# Design review: a minibinder against a clostridial mRNA interferase

The target was an mRNA interferase from Clostridia, or possibly one domain of it.

Target sequence: MIRLSRSKTVIKRGDLFSLRLGTGHEDGLDYYRPVLVIQNDIGNRYCNSVIVVPLSYKLRGKHLFFGVLINSTPETGLVQDAVALLSQIRTVEKSYFSNDNYIGKVDRPTMEKVDECLALSVGLSTLQKLQNRNELYRESS

Starting binder: MPDFVRRILNAETAEEVRELMATFRRRAAAKDFRALREFGIAAAKRAKEIYNNPDEIPEGEEALDELEDAFHELEGAMVENKREIRAELDDD

This is the structural model for those sequences.
């Protein structure tokens, strides 16, 4: 009855995993894409699915409006700087997560920016905060 | 430093990046994890150089786009060989 447990994958808010989420080219290769866990840790422990946002290695373009920069550091494990896309919220089955596709974690200051941007993208922010962010993007363009 | 690592540090075109990714794939098949790690670091460094200096390389935008696409393969190789890559890093 005892077993040498293969411990379940531990999934925490702020973790980065590299998930194979789609088909790649016609040669049958899928590609990996980093995702950031935004689900709370009660959900991460007890639910069968995990709420995530994808990251993009493309650091230019209109997708940046609800984007948060995540730097490539030893702690994040990213190959290169990437942008978390807080308007592209997805639910992924827990079976996609394993210790082998864990790549790192995002630090608290950056997660605070993620929290603010997430609130904006899902309509939990005041109208003034949304207007202020829109003005920042217009001025920087 | 392996030649393909030196070459990615100086890549200026999408074609050069694609050629070097073919070498990367052969090294991944041979489980040459030290060379793969060095290549990933070099590719990331080159992408930052091109991104931060957009006018210095005539075909730099295309090279950068190819590097950005290649990062998925670089990441995947590390994920799929994580146990062995971890063992190499733990010896450091």

All structures and binding effects described here were computed rather than measured.

## Trial 1: Positions 68 and 86

As a result of mutating binder glutamate 68 to lysine and arginine 86 to alanine, predicted affinity decreased. The starting design remained the reference, the best so far. Both residues, on helix 4, had formed salt bridges: Glu68 with target Lys58 and Arg60, and Arg86 with target Asp100. The variant could not be placed reliably, but charge repulsion at 68 and a lost bridge at 86 were both plausible causes.

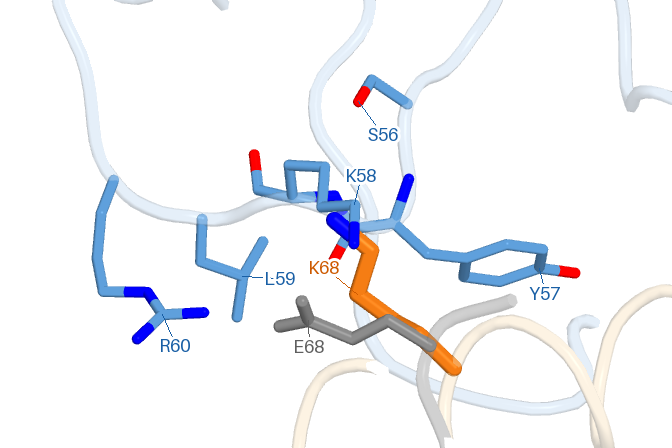
Glutamate 68 to lysine, overlaid on the earlier pose near target Lys58 and Arg60, with the old side chain gray, the new one orange and target residues blue. Each close-up shows one of several predicted models, with close polar atoms joined by dashes; the description keeps to bonds found in a majority of the models.

## Trial 2: Positions 51 and 75

From what the model said, changing binder tyrosine 51 to lysine and glutamate 75 to tyrosine likely diminished binding greatly. Tyr51, on helix 3, had rested against target Leu59 and Arg60, while Glu75, on helix 4, had hydrogen-bonded to target Ser18 and Tyr57. No dependable complex emerged. A positive charge beside Arg60 or a bulky ring at 75 could have been responsible.

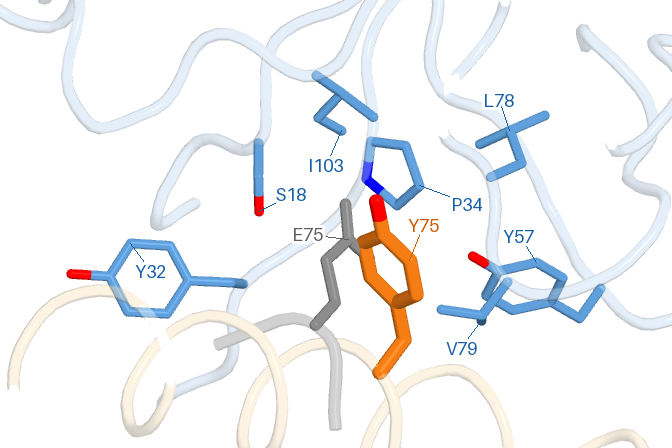
Glutamate 75 to tyrosine, with target Ser18, Pro34 and Tyr57.

## Trial 3: Position 44

The model suggested that mutating binder alanine 44 to serine left affinity higher than before. On helix 3, alanine had offered only a backbone hydrogen bond to target Gln80. Serine kept it and added bonds to Gln80 and the backbone of target Val79. The small hydroxyl apparently satisfied polar groups on this loop without crowding it. This variant became the reference.

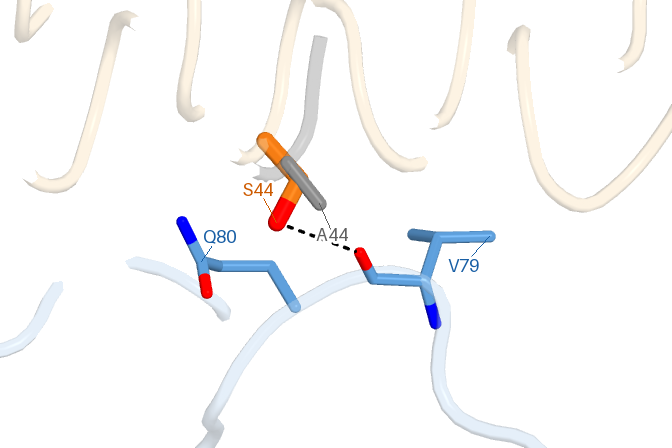
Alanine 44 to serine, with target Val79 and Gln80.

## Trial 4: Position 73

In silico, with binder glutamate 73 changed to lysine, affinity declined relative to the reference. Glutamate had only grazed target Leu29, whereas lysine packed against it and formed a salt bridge with target Asp27. Binder Tyr51 gained a hydrogen bond, but binder Asp69 lost its bridge to target Lys58. That loss may have outweighed the gains, though the contacts left the cause unclear.

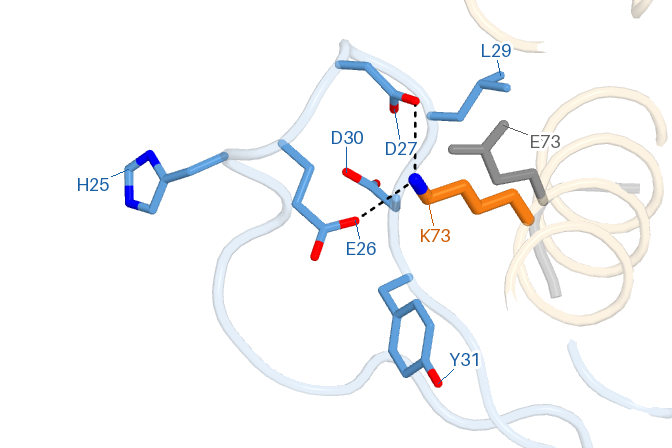
Glutamate 73 to lysine, with target Asp27 and Leu29.

## Trial 5: Positions 51 and 61

With binder tyrosine 51 mutated to arginine and glutamate 61 to leucine, the computed strength of binding shrank sharply. Both original residues had engaged target Arg60, Tyr51 by packing and Glu61 by a salt bridge. The variant's pose was uncertain, but adding a positive charge and removing a negative one probably suited that basic neighbor poorly.

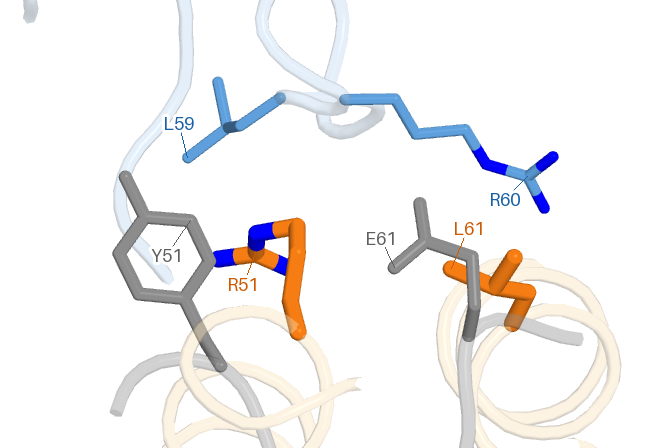
Tyrosine 51 to arginine and glutamate 61 to leucine, with target Leu59 and Arg60.

## Trial 6: Positions 61 and 68

Changing binder glutamate 61 to isoleucine and glutamate 68 to leucine decreased predicted affinity substantially. Both glutamates had paired with target Arg60, and Glu68 also with target Lys58. The model found no convincing arrangement for the variant. Hydrocarbon side chains cannot form salt bridges, so this basic patch probably lacked partners.

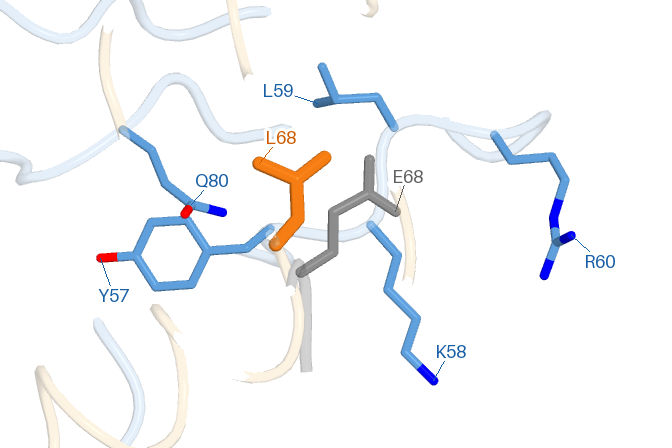
Glutamate 68 to leucine, with target Tyr57, Lys58 and Arg60.

## Trial 7: Position 79

According to the model, mutating binder valine 79 to alanine likely weakened binding severely. The valine, on helix 4, had packed against target Tyr32, and without it the binder could not be positioned with confidence. Its two extra methyl groups seemed to supply important nonpolar contact, although one lost contact hardly explained so large a drop.

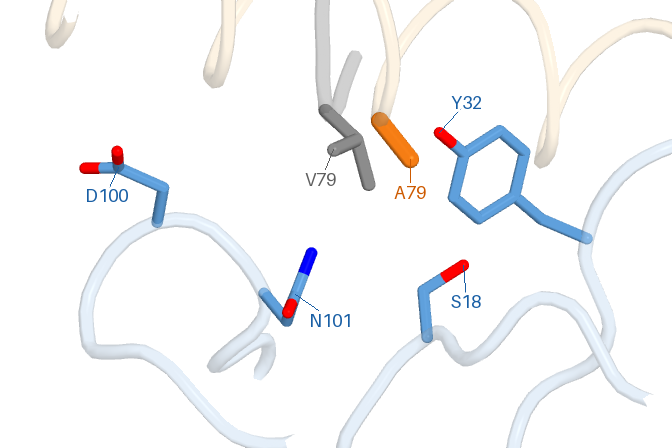
Valine 79 to alanine, with target Tyr32 and Asn101.

## Trial 8: Position 72

The model suggested that changing binder histidine 72 to arginine left affinity lower than before. Histidine had nestled among target Tyr31, Arg33 and Tyr57, hydrogen-bonding to Tyr31 and the Tyr32 backbone. Arginine kept only the Tyr57 packing and brought its positive charge near Arg33. Repulsion and the missing ring probably both mattered.

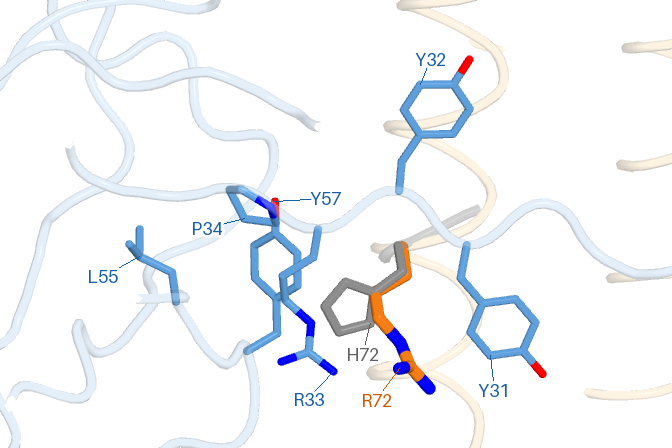
Histidine 72 to arginine, with target Tyr31, Arg33 and Tyr57.

## Trial 9: Position 72

In silico, with binder histidine 72 mutated to tyrosine, affinity improved greatly over the reference. Tyrosine gave up histidine's hydrogen bonds but kept its packing partners, added target Pro34 and bonded to the backbone of target Tyr57. A larger, neutral ring apparently filled this site better. Farther along helix 4, binder Lys82 gained a bond to the target's Asn99 backbone, while binder Arg83 and Arg86 lost contacts. This variant, carrying Ser44 and Tyr72, became the reference.

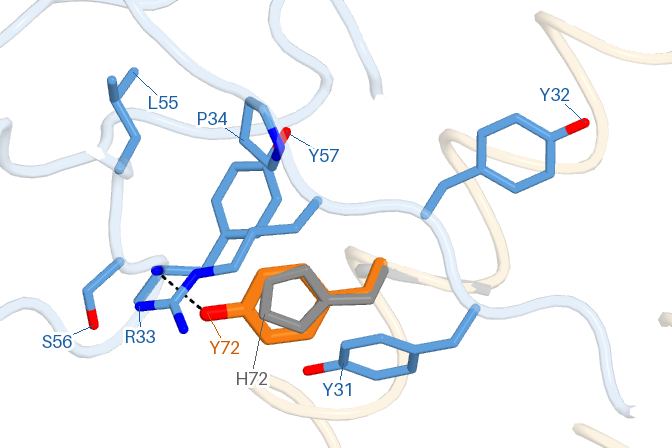
Histidine 72 to tyrosine, with target Tyr31, Arg33, Pro34 and Tyr57.

## Trial 10: Positions 71 and 72

With binder phenylalanine 71 and tyrosine 72 both changed to alanine, the modelled strength of binding fell steeply. Phe71 had lain against target Tyr57, Val79 and Gln80, and Tyr72 against target Tyr31, Arg33, Pro34 and Tyr57. No trustworthy pose remained. Removing both rings presumably stripped away much of the central packing, though their individual shares were unknown.

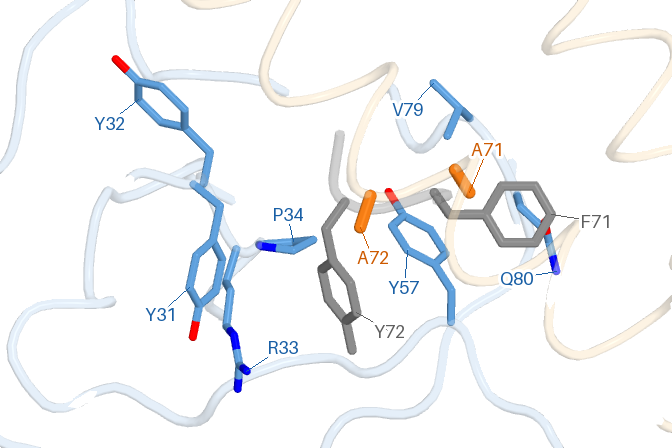
Phenylalanine 71 and tyrosine 72 to alanine, with target Arg33, Tyr57 and Val79.

## Trial 11: Positions 48 and 76

As a result of mutating binder lysine 48 to leucine and glycine 76 to serine, predicted affinity dropped markedly. On helix 3, leucine preserved lysine's packing against target Gln80 but lost its salt bridge to target Asp81. Serine hydrogen-bonded to the backbone of target Tyr32, a residue glycine had only brushed. Meanwhile, binder Val79 lost contact with target Asn101, and binder Glu80 with target Arg20. Either the missing charge or the added bulk could have been costly.

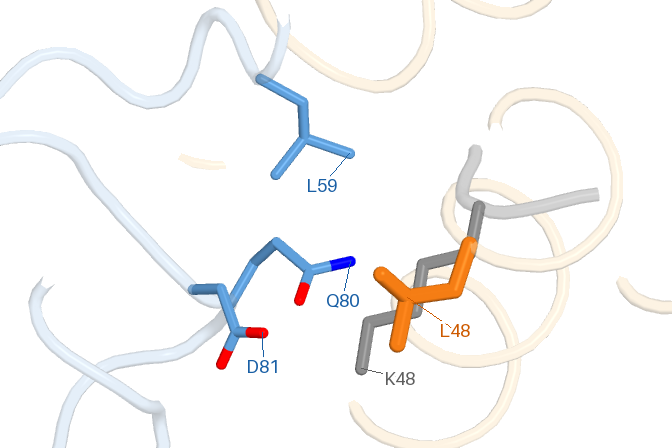
Lysine 48 to leucine, with target Gln80 and Asp81.

## Trial 12: Positions 68 and 72

From what the model said, changing binder glutamate 68 to aspartate and tyrosine 72 to leucine likely diminished binding greatly. Aspartate bridged to target Arg60 but lost glutamate's contacts with target Tyr57 and the Leu59 backbone. Leucine retained packing on target Arg33 and Tyr57 but lost Tyr31, Pro34 and the backbone hydrogen bond. The binder shifted, and its Ser44 and Lys48 lost contacts with target Gln80. Together, the smaller side chains seemed unable to hold the original alignment.

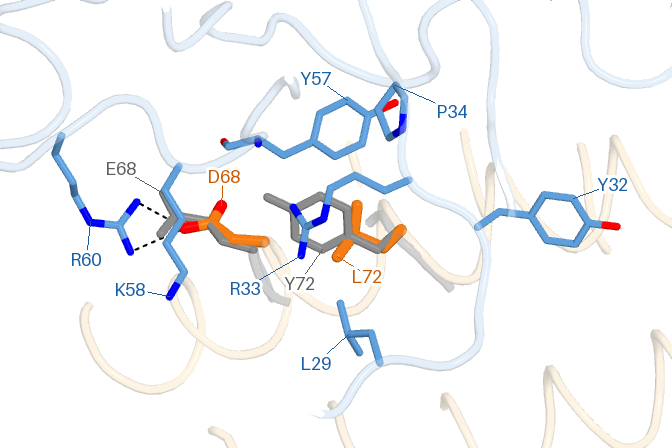
Glutamate 68 to aspartate and tyrosine 72 to leucine, with target Arg33, Tyr57 and Arg60.

## Trial 13: Position 75

The model suggested that mutating binder glutamate 75 to aspartate left affinity lower than before. Aspartate still bonded to and packed against target Tyr57, but lost the hydrogen bond to target Ser18 and the packing on target Ser18, Pro34 and Val79. Since the charge was unchanged, shorter reach was the likely problem.

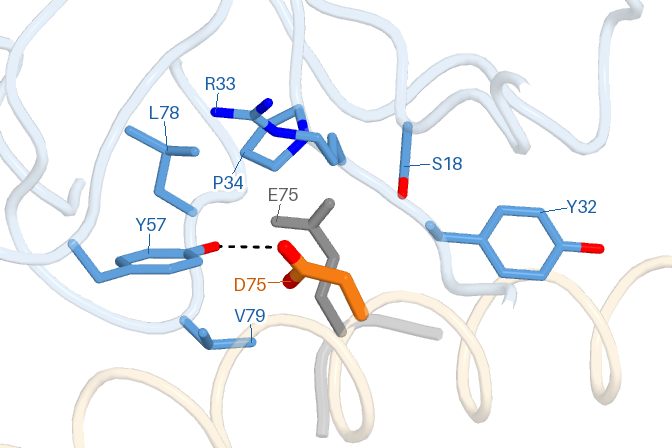
Glutamate 75 to aspartate, with target Ser18, Pro34 and Tyr57.

## Trial 14: Positions 75 and 77

In silico, with binder glutamate 75 changed to glutamine and alanine 77 to valine, affinity improved over the reference. Glutamine kept the bond to target Tyr57, exchanged Ser18 for the backbones of target Gly77 and Val79, and packed against target Leu78, Val79 and Ile103. Unlike a carboxylate, its amide can donate hydrogen bonds, which may have suited this loop. Neither residue at binder position 77 touched the target steadily, but an indirect contribution remained possible. Both mutations joined the reference, despite some contacts lost elsewhere.

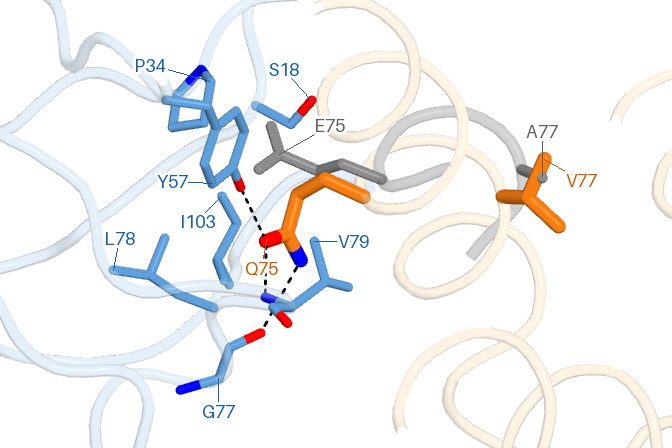
Glutamate 75 to glutamine and alanine 77 to valine, with target Tyr57, Gly77, Val79 and Ile103.

## Trial 15: Position 71

With binder phenylalanine 71 mutated to tryptophan, the computed strength of binding shrank sharply. Tryptophan touched the same target residues: Tyr57, Val79 and Gln80. However, binder Ser44, Lys48 and Tyr51 each lost a contact, while helix 4 gained several with target Arg60. The larger ring may have levered helix 3 away from the target.

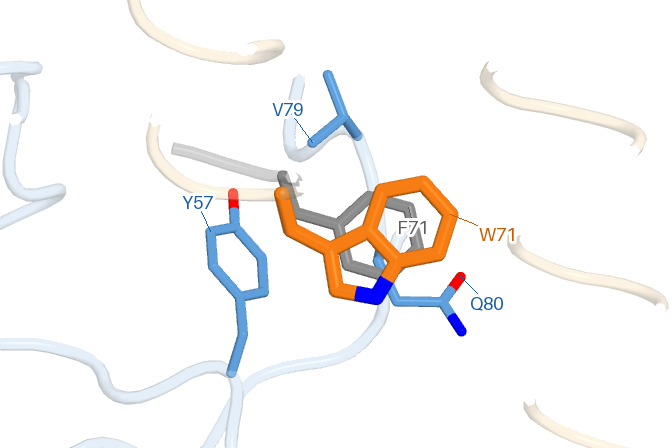
Phenylalanine 71 to tryptophan, with target Tyr57, Val79 and Gln80.

## Trial 16: Position 75

Changing binder glutamine 75 to valine decreased predicted affinity substantially. Valine packed against target Tyr57 and Val79 but lost all of glutamine's hydrogen bonds and its contacts with target Leu78 and Ile103. The site appeared to need both length and a polar tip.

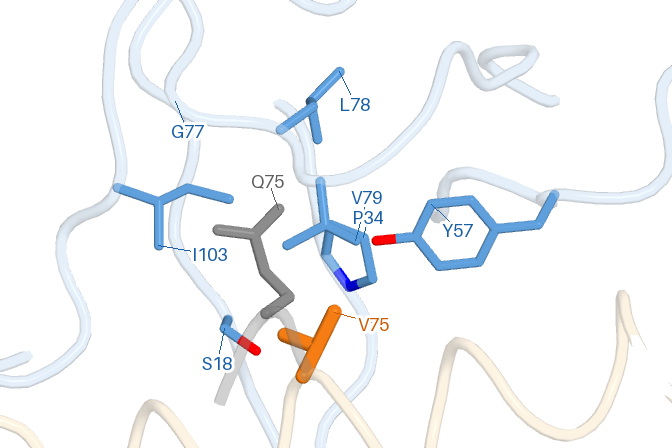
Glutamine 75 to valine, with target Tyr57, Gly77, Leu78 and Val79.

## The resulting design

The best design came from trial 14 and carried Ser44, Tyr72, Gln75 and Val77. Its predicted binding was far better than the starting design's, with a confidently modelled interface.

Final binder: MPDFVRRILNAETAEEVRELMATFRRRAAAKDFRALREFGIAASKRAKEIYNNPDEIPEGEEALDELEDAFYELQGVMVENKREIRAELDDD

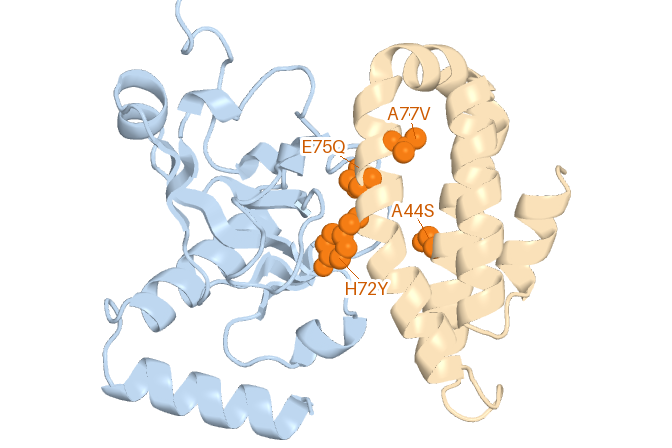
The final complex, with the target pale blue, the binder pale orange and side chains that differ from the start as orange spheres.

## What the predictions favored

The predictions favored a helix 4 core gathered around target Tyr57: phenylalanine at binder position 71, tyrosine at 72, and a long polar side chain at 75, with glutamine in the best design. Single mutations argued against tryptophan at 71, arginine at 72, aspartate or valine at 75, lysine at 73 and alanine in place of binder Val79.

On helix 3, they favored a small hydroxyl at 44 facing target Gln80. The best design also kept binder Lys48 against target Asp81, Tyr51 against target Leu59 and Arg60, and Glu68 and Asp69 beside target Lys58. Replacements at 48, 51, 61 and 68 came only in pairs, so the case for keeping those residues was less certain. Overall, the model's advice was to preserve complementary charges, avoid positive ones near target Arg33, Lys58 and Arg60, and match side-chain size closely in the core.